The surface that this binder covers on the phage virion morphogenesis protein is largely hydrophobic, formed by helices and a neighbouring loop, with charged side chains around its rim. The binder is an 81-residue miniprotein that lays its third helix along this surface, supported by its first. Every structure and binding outcome here comes from a computational prediction, and none has been measured.

Target sequence: MKVEIDADFSDAIARFDSLPEAVGEKLRWAAFRGVSLLREEIKIQAPRHHKRHYFYSKGSRNADGSKRRYDFEPGDLRRSVFAFYDKSDSVDGRRAVYQVGWRDREGNRGRYEGGVLRAVPYGYMVHNGVRRKNGKSIAPRPFLSRALKIQGAKMEAVMLDAVLEVVRGRISD

Starting binder: QLQYVDQLEATFKLAMAGQIDEREMLRRFDDVTRRFREALPRRPGGSPGEDEDDLPLFLILRHTAIFRARGAMARRRAARQ

Predicted structure:
């Protein structure tokens, strides 16, 4: 599950058809500073299991036909929290788009671009809860939504401060 | 030109403190932007202020400040219900 952080300046600068590449870098950097604050708060809010746990795959099977078992350690949900620059939705010099959330399915197996981190599919159940008729229900612990509520205003303030710092640094020269 | 960045920030701070409303903040932002643009160096073959490297950065700063102020005002309205 993820949220999109979209620093879109296209309307503000629509009349400029040749912007320096350095403007795009500054936008991306300012957005990333705010996004980094949100990512860290999501990690803080992510519940930590106090013991190992597991689940069985829905579709994948072992060679003998049995369901594959995936084991998880305490802190795996927190370690699965990511922020990445969405290159396909971003426009250099006009729009910086970030995706922020946790890895809830198999995909790129890099540990956020530099290593291997298994997806944490149970994060959806933790966040939204599970209602069961014939078993123990799980109350929602909406850690992503809580992180946004706690740090949304400060994320915006950090982005503004980063933009201000960049502008003051360039203009003073 | 730094004086105009300072003026924009000061205006933003007044709006965040509730001492001016959004309409007045935007009016002052327009005025500071006009004065910033008029203060930019002219270039051969270009329109005044349109081709300067610093104008896009100033407009991005203004846009970010507006976004932040609107978010704060919306949060205040939601908290009063």
């Amino acid at each position: 599950m993820k949220v999109e952080i979209d620093a879109d300046f296209s309307d503000a600068i629509a009349r400029f058809d040749s912007l320096p590449e350095a403007v795009g870098e500054k936008l991306r950097w300012a957005a990333f500073r705010g996004v980094s604050l949100l990512r860290e708060e999501i990690k803080i809010q992510a519940p930590r299991h106090h013991k190992r746990h597991y689940f069985y795959s829905k579709g994948s099977r072992n060679a003998d036909g049995s369901k594959r078992r995936y084991d998880f350690e305490p802190g795996d949900l927190r370690r699965s929290v990511f922020a990445f620059y969405d290159k396909s939705d971003s426009v250099d010099g006009r729009r910086a788009v970030y995706q922020v959330g946790w890895r809830d399915r198999e995909g790129n197996r890099g540990r956020y671009e530099g290593g291997v981190l298994r997806a944490v599919p149970y994060g959806y159940m933790v966040h939204n809860g599970v209602r069961r008729k014939n078993g123990k229900s799980i109350a929602p612990r909406p850690f992503l939504s809580r992180a946004l509520k706690i740090q949304g205003a400060k994320m915006e303030a950090v982005m503004l401060d980063a933009v201000l710092e960049v502008v003051r640094g360039r203009i003073s020269d | 030109q730094l004086q105009y960045v300072d003026q924009l920030e000061a205006t933003f701070k007044l709006a965040m403190a509730g001492q001016i409303d959004e309409r007045e903040m935007l009016r002052r932002f327009d005025d500071v932007t006009r004065r910033f643009r008029e203060a930019l160096p002219r270039r051969p073959g270009g329109s005044p202020g349109e081709d300067e490297d610093d104008l896009p950065l100033f407009l991005i700063l203004r846009h970010t400040a507006i976004f932040r102020a609107r978010g704060a005002m919306a949060r205040r309205r939601a908290a009063r219900q």

Each variant is made from the working design, the best so far, and compared with it. Mutated residues always belong to the binder, and the partners they touch belong to the target.

## Positions 56, 59 and 60

Binder Pro56 and Leu59 rest on target Phe16, the proline also touches Leu19, and Ile60 meets Phe9 and Leu27. Do Pro56→Tyr, Leu59→Phe and Ile60→Lys together favour or disfavour binding?

They strongly disfavour predicted binding, and no reliable pose emerges. Burying lysine's charge among hydrophobic side chains is a plausible cause, though the new rings may also crowd the site.

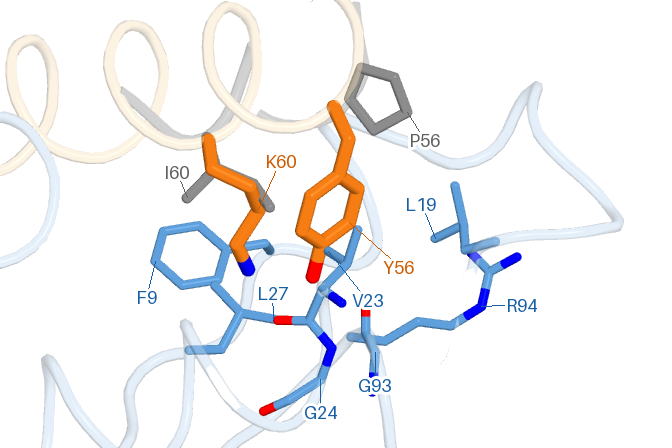
Ile60→Lys and Pro56→Tyr laid onto the earlier pose, with old side chains gray, new ones orange, and target residues including Phe9, Leu19 and Leu27 blue. Dashes in these pictures mark polar contacts in a single prediction; the text follows the consensus of the predictions, so the two can differ.

## Positions 12, 55, 56 and 63

Binder Phe12 touches target Leu160, Leu55 and Pro56 cover Phe16, and His63 lies against Phe9 and Ala12 while hydrogen-bonding to the Asp8 backbone. Would a variant carrying Phe12→Ser, Leu55→Phe, Pro56→Thr and His63→Asn bind the target better or worse than the working design?

Worse, by prediction, and the binder's placement becomes uncertain. The polar replacements may cover the hydrophobic surface less well, but there are no dependable contacts to confirm this.

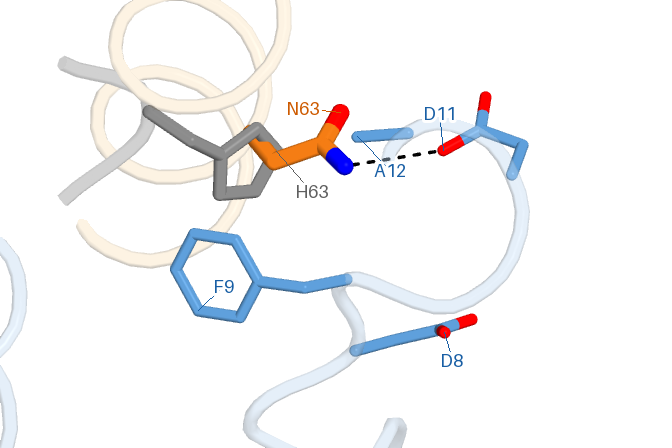
His63→Asn beside target Asp8, Phe9 and Ala12.

## Positions 36, 53, 55 and 75

Binder Phe36 touches target Ile171 and Leu55 touches Phe16, while Asp53 and Arg75 form salt bridges with Arg170 and Glu156, respectively. If we skip Phe36→Ala, Asp53→Glu, Leu55→Phe and Arg75→Tyr, do we miss a better binder?

No, predicted binding falls steeply, with no trustworthy pose. Losing the ring that covers Ile171 may weaken the interface, but the effects of the four mutations cannot be separated.

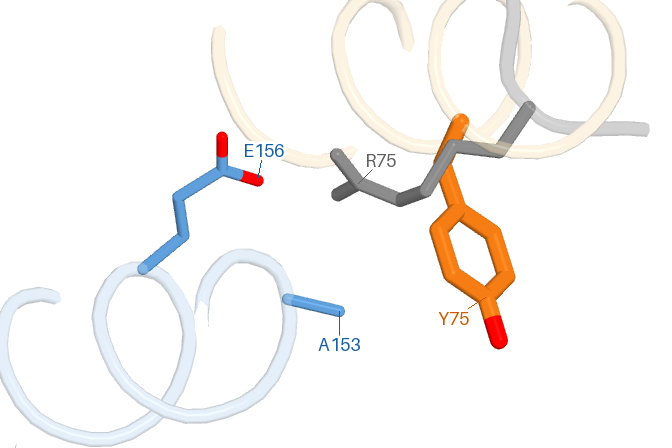
Arg75→Tyr laid onto the earlier pose, near target Ala153 and Glu156.

## Positions 5, 49, 54 and 75

Binder Val5 leans on target Arg168, Asp54 pairs with Arg170, Arg75 pairs with Glu156, and Gly49 has no consistent partner. Does combining Val5→Asp, Gly49→Met, Asp54→Leu and Arg75→Lys help, hurt or do neither?

It hurts badly in the prediction, and no settled pose is available to explain why. Aspartate forms helices poorly, and leucine cannot keep a salt bridge, so either could contribute. The starting sequence remains the working design.

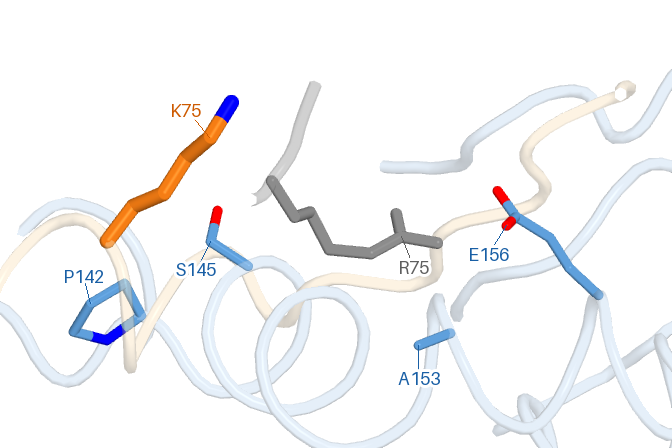
Arg75→Lys laid onto the earlier pose, near target Ala153 and Glu156.

## Position 61

Midway along the binder's third helix, Leu61 presses against target Val163, Leu164 and Val167. Does Leu61→Ala favour or disfavour binding?

It greatly favours predicted binding, and this becomes the working design. Ala61 keeps only Val167, and the binder shifts. Its Gln1 reaches target Ser172 and its Phe12 reaches Ala157, although its Asp53 loses the salt bridge to Arg170.

A lone mutation earns the credit here. Leucine probably props the helices apart, whereas alanine, small and comfortable in a helix, lets them settle together.

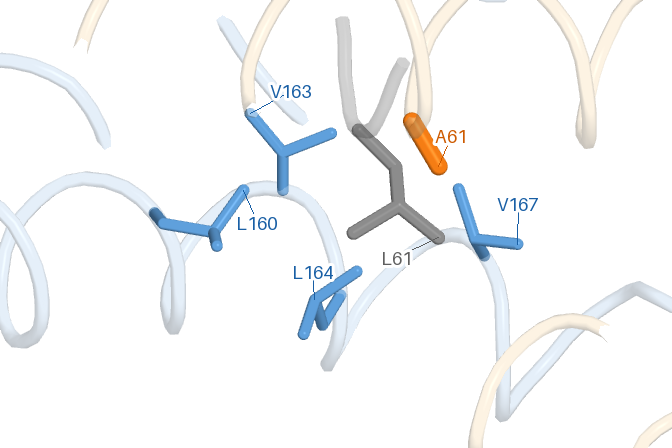
Leu61→Ala facing target Leu160, Val163, Leu164 and Val167.

## Positions 1, 53 and 65

Binder Gln1 now lies along target Ile171, Ser172 and Asp173, Asp53 lacks a steady partner, and Ala65 touches Leu160. Would a variant with Gln1→Met, Asp53→Glu and Ala65→Met bind better or worse?

Neither: predicted binding is about the same, so the working design stays. Met1 adds a backbone hydrogen bond to Ser172, Glu53 forms a salt bridge with Arg170, and Met65 meets Leu164. Binder Val5 loses target Arg168, however, so gains and losses may cancel.

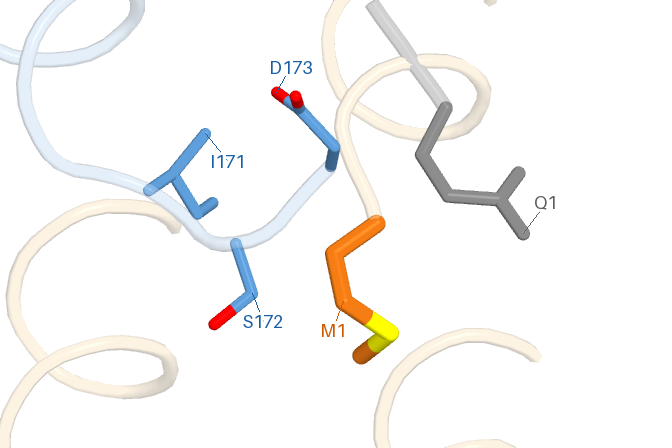
Gln1→Met beside target Ile171, Ser172 and Asp173.

## Positions 1, 53, 54 and 68

With binder Gln1 and Asp53 placed as before, Asp54 hydrogen-bonds to target Ser172, and Arg68 touches Met159 and pairs with Glu156. Would passing over Gln1→Met, Asp53→Glu, Asp54→Tyr and Arg68→Val cost us a better binder?

Yes, predicted binding improves, and all four mutations are carried forward. The pose shifts again. Tyr54 lies on Ile171 and hydrogen-bonds to its backbone, Glu53 pairs with Arg170, Val68 touches Glu156, and Met1 only grazes Ile171. Binder Ile60 also gains target Phe9.

Since the previous variant shares the first two mutations without benefit, Tyr54 or Val68 may be improving the fit, but neither is tested alone.

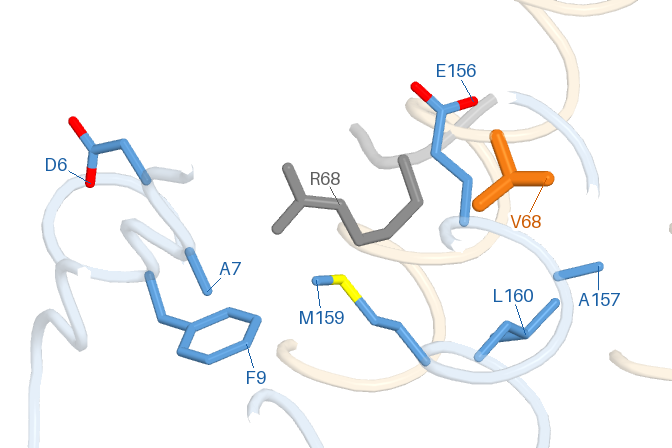
Arg68→Val near target Glu156, Met159 and Leu160.

## Positions 53, 60 and 67

Binder Ile60 now nestles among target Phe9, Ile13, Leu19 and Leu27, while Glu53 pairs with Arg170 and Phe67 touches Glu156. Are Glu53→Tyr, Ile60→Leu and Phe67→Tyr together helpful, harmful or neutral?

Very harmful, the prediction says. Tyr53 trades the salt bridge for a hydrogen bond, Tyr67 bonds to the Asp6 backbone, and Leu60 merely brushes its neighbours. Leucine matches isoleucine in size but branches differently, so a poorer fit in the pocket may add to the cost of the lost charge pair.

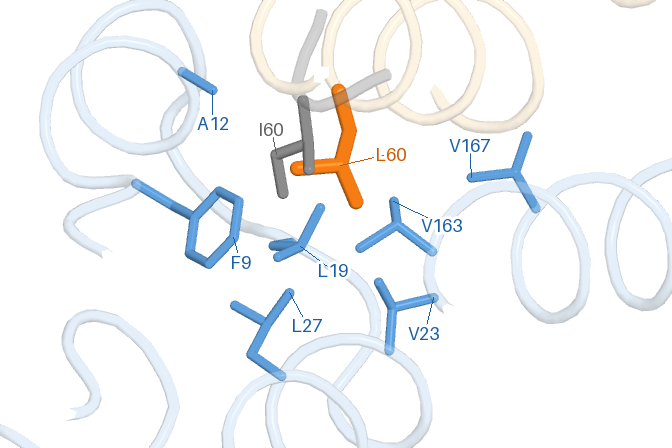
Ile60→Leu among target Phe9, Leu19, Val23 and Leu27.

## Positions 9, 54 and 56

Binder Glu9 pairs with target Arg168 but lies near the like-charged Asp161. Tyr54 holds Ile171, and Pro56 touches Ile13, Phe16 and Leu19. Do Glu9→Asn, Tyr54→Met and Pro56→Tyr favour or disfavour binding?

They disfavour it in the model. Tyr56 reaches further, to Val23, Leu27 and the Gly93 backbone, but Asn9 loses the salt bridge and Met54 loses the hydrogen bond to Ile171. The extra contact apparently fails to repay those losses.

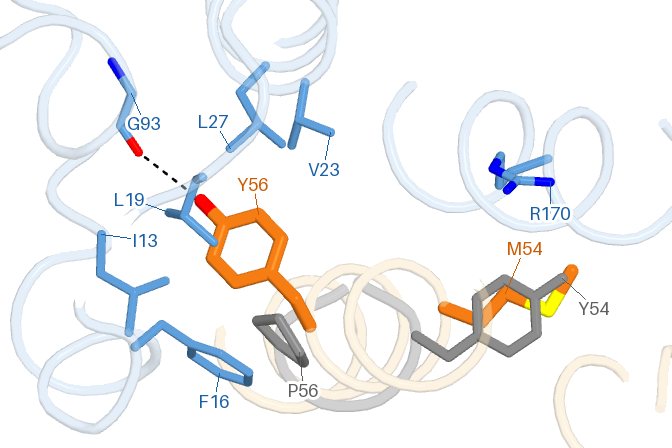
Pro56→Tyr and Tyr54→Met with target Phe16, Leu27, Gly93 and Arg170.

## Positions 2, 55 and 61

Binder Leu2 touches target Arg168 and Ile171, Leu55 touches Phe16, and Ala61 just skims the opposing helix. Should we expect better or worse binding from Leu2→Phe, Leu55→Ala and Ala61→Leu?

Predicted binding is far worse. Phe2 keeps only Ile171, Ala55 still meets Phe16, and Leu61 presses on Val163 and Leu164, while binder Phe36 and Ala65 lose their contacts. Renewed crowding at position 61 fits the earlier single mutation, though the other changes may contribute.

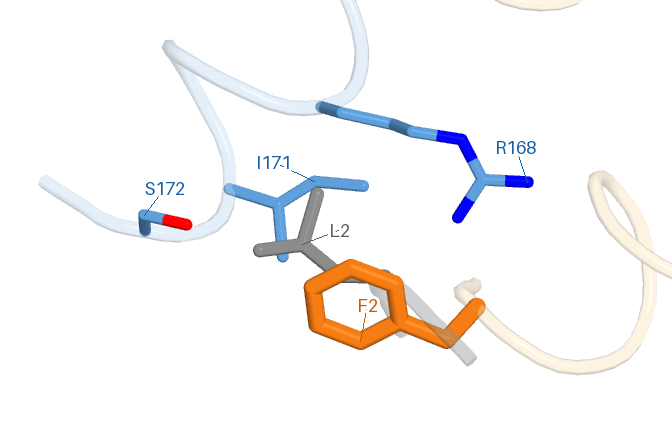
Leu2→Phe beside target Arg168, Ile171 and Ser172.

## Positions 54, 56, 57 and 61

Binder Tyr54 rests on target Ile171, Pro56 on the Phe16 patch, and Leu57 on Val167 and Arg170, with Ala61 in light contact nearby. Would discarding Tyr54→Ile, Pro56→Arg, Leu57→Tyr and Ala61→Leu mean losing a better binder?

No, computed binding drops sharply. Ile54 moves to Arg170, Arg56 bonds to the Ser18 backbone, Tyr57 spreads to Pro20, Val23 and Val166, and Leu61 regains its original partners. Yet binder Ile60 loses target Phe9, and binder Ala65 and Phe67 lose contacts too, suggesting that added bulk lifts part of the helix away.

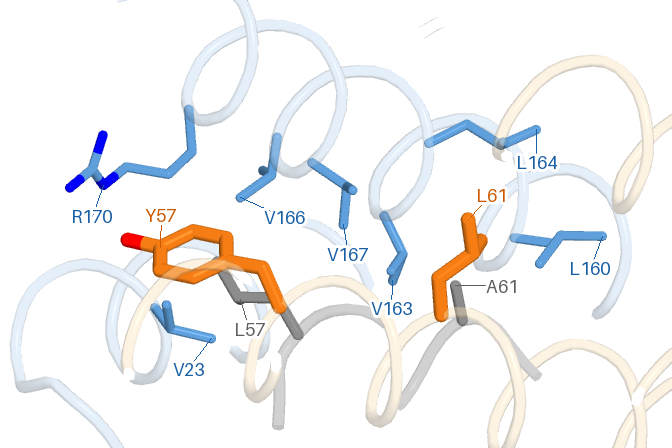
Leu57→Tyr and Ala61→Leu against target Val23, Val163, Val167 and Arg170.

## Positions 5, 55, 57 and 63

Binder Val5 touches target Arg168, Leu55 touches Phe16, Leu57 covers Val167 and Arg170, and His63 bonds to the Asp8 backbone. Do Val5→Ile, Leu55→Val, Leu57→Asp and His63→Phe help, hurt or change nothing?

They hurt predicted binding severely, leaving the pose unresolved. Aspartate would put a charge against Val167, and phenylalanine cannot make histidine's hydrogen bond, so both are reasonable suspects.

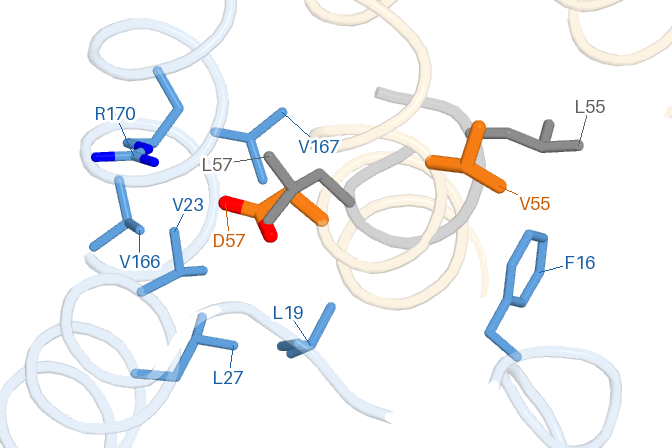
Leu57→Asp and Leu55→Val laid onto the earlier pose, near target Phe16, Val167 and Arg170.

## Positions 12, 67 and 75

Binder Phe12 meets target Leu160, Phe67 meets Glu156, and Arg75 touches Ala153 while pairing with Glu156. Is binding favoured or disfavoured by Phe12→Gln, Phe67→Trp and Arg75→Gln?

It is predicted to be favoured, and all three join the working design. Gln12 keeps Leu160, Trp67 covers Met159 as well as Glu156, and Gln75 gives up the salt bridge and scarcely reaches Ala153. Tryptophan's broad ring against methionine is a plausible source of the gain, although no variant isolates it.

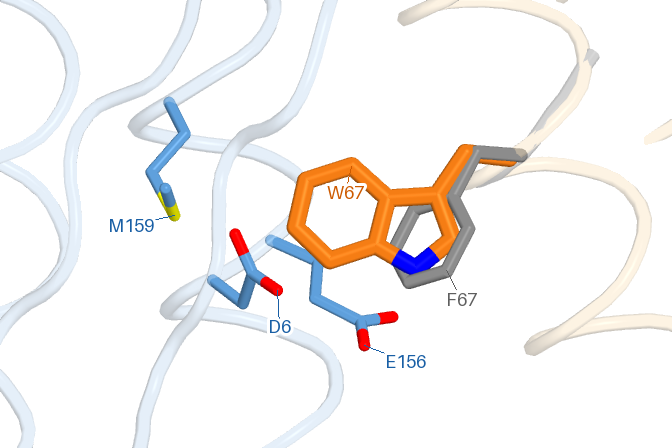
Phe67→Trp beside target Asp6, Glu156 and Met159.

## Position 57

Binder Leu57 still lies against target Val167 and Arg170. Would the Leu57→Val variant bind better or worse?

About the same, by prediction, so leucine stays. Valine keeps both partners, which suggests that a somewhat smaller hydrophobic side chain is enough here.

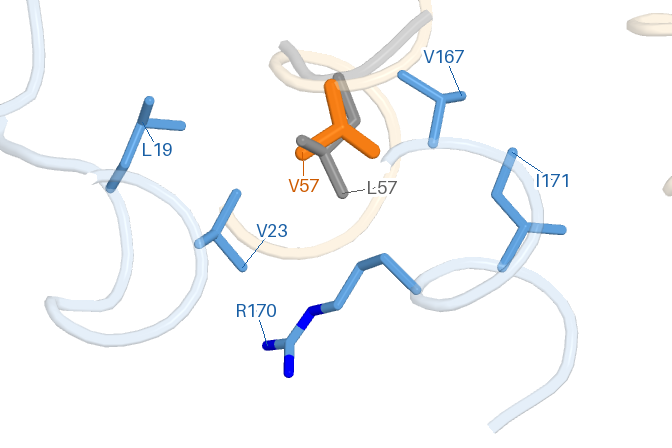
Leu57→Val near target Val167 and Arg170.

## Positions 5, 6 and 60

Binder Val5 touches target Arg168, Asp6 forms a salt bridge with it, and Ile60 sits among Phe9, Ile13 and Leu27. If we leave out Val5→Tyr, Asp6→Gln and Ile60→Trp, do we overlook a better binder?

No, modelled binding is much poorer, and the binder finds no convincing position. Tryptophan is probably too large for the pocket, and glutamine gives up the charge that complements Arg168.

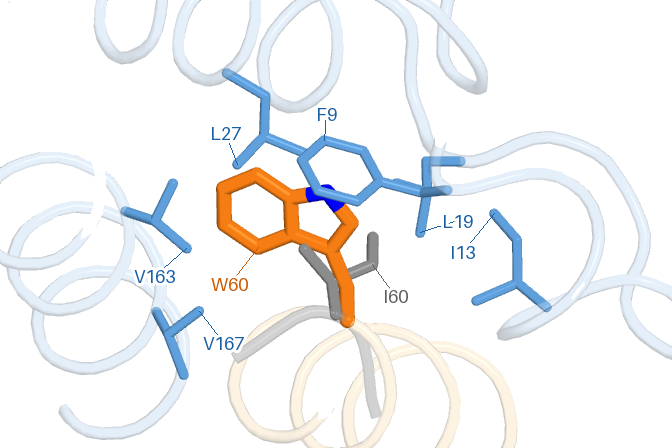
Ile60→Trp laid onto the earlier pose, among target Phe9, Ile13 and Leu27.

## Positions 9, 12 and 59

Binder Glu9 lies near target Asp161 and pairs with Arg168, Gln12 touches Leu160, and Leu59 touches Phe16. How do Glu9→Arg, Gln12→Met and Leu59→Val rate together: helpful, harmful or neutral?

Very harmful to predicted binding, with no dependable pose to inspect. Arginine might suit Asp161, but it would be expected to repel Arg168, and the shorter valine may cover Phe16 poorly.

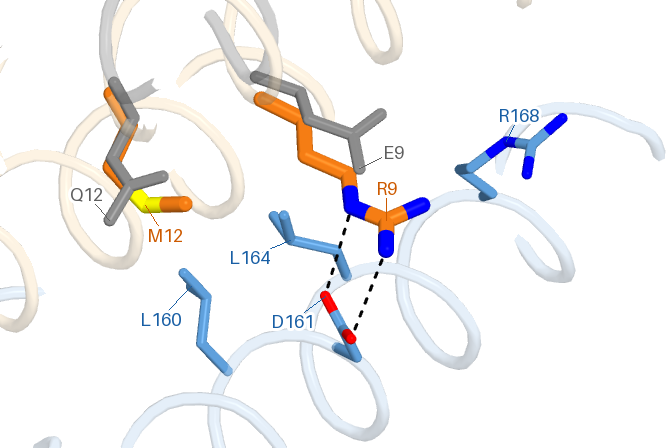
Glu9→Arg and Gln12→Met near target Leu160, Asp161, Leu164 and Arg168.

## Positions 54, 56 and 67

Binder Tyr54 touches target Ile171, Pro56 meets Ile13, Phe16 and Leu19, and Trp67 covers Glu156 and Met159. Do Tyr54→Phe, Pro56→Gln and Trp67→Tyr favour or disfavour binding?

They disfavour predicted binding. Phe54 adds Arg170 and Gln56 keeps proline's partners, but Tyr67 loses Met159, and binder His63 slips off target Phe9. Those lost hydrophobic contacts may explain the decline, as may a polar glutamine on a nonpolar patch.

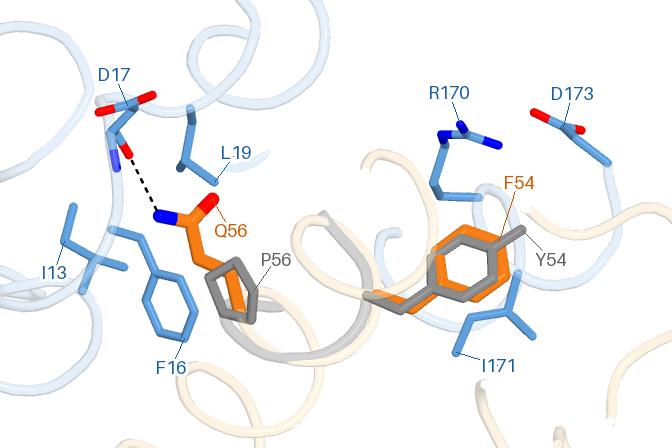
Pro56→Gln and Tyr54→Phe with target Ile13, Phe16, Leu19, Arg170 and Ile171.

## What the target wants

The best design overall is the variant that introduces Phe12→Gln, Phe67→Trp and Arg75→Gln, on top of Leu61→Ala, Gln1→Met, Asp53→Glu, Asp54→Tyr and Arg68→Val. It is predicted to bind far better than the start, through a confidently modelled interface.

Its sequence: MLQYVDQLEATQKLAMAGQIDEREMLRRFDDVTRRFREALPRRPGGSPGEDEEYLPLFLIARHTAIWVARGAMAQRRAARQ

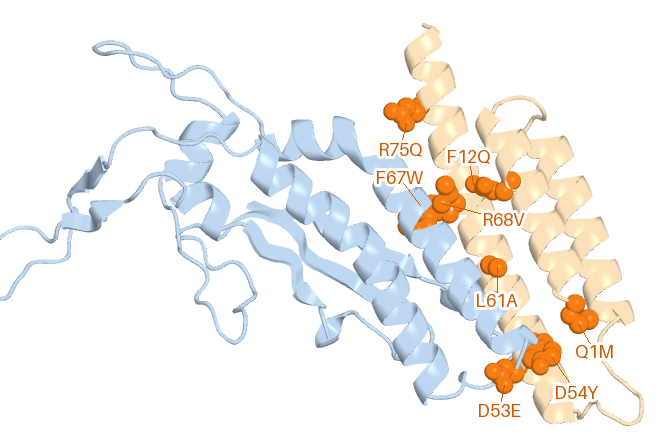
The whole final complex, with the target pale blue, the binder pale orange, and side chains that differ from the start as orange spheres.

The predictions favour a closely fitted hydrophobic face on the binder's third helix. Ile60 fills the pocket of target Phe9, Ile13 and Leu27, while binder Leu55, Pro56 and Leu59 surround target Phe16, and binder His63 bonds to the target's Asp8 backbone. The clearest evidence comes from single mutations: position 61 does far better with alanine than leucine, and position 57 accepts leucine or valine.

At the rim, the predictions favour acidic side chains facing arginines, with binder Asp6 and Glu9 at target Arg168 and binder Glu53 at target Arg170. They also favour aromatic cover, from binder Phe36 and Tyr54 on target Ile171 and binder Trp67 on target Met159. Salt bridges to target Glu156 appear dispensable.

The things to avoid rest mostly on combined mutations and are less certain: replacing Pro56, Ile60 or His63, putting charge into the hydrophobic centre, and reversing the charge at binder position 9. Above all, the predictions favour leaving room at position 61, where a larger side chain makes more contacts of its own yet gives a poorer design.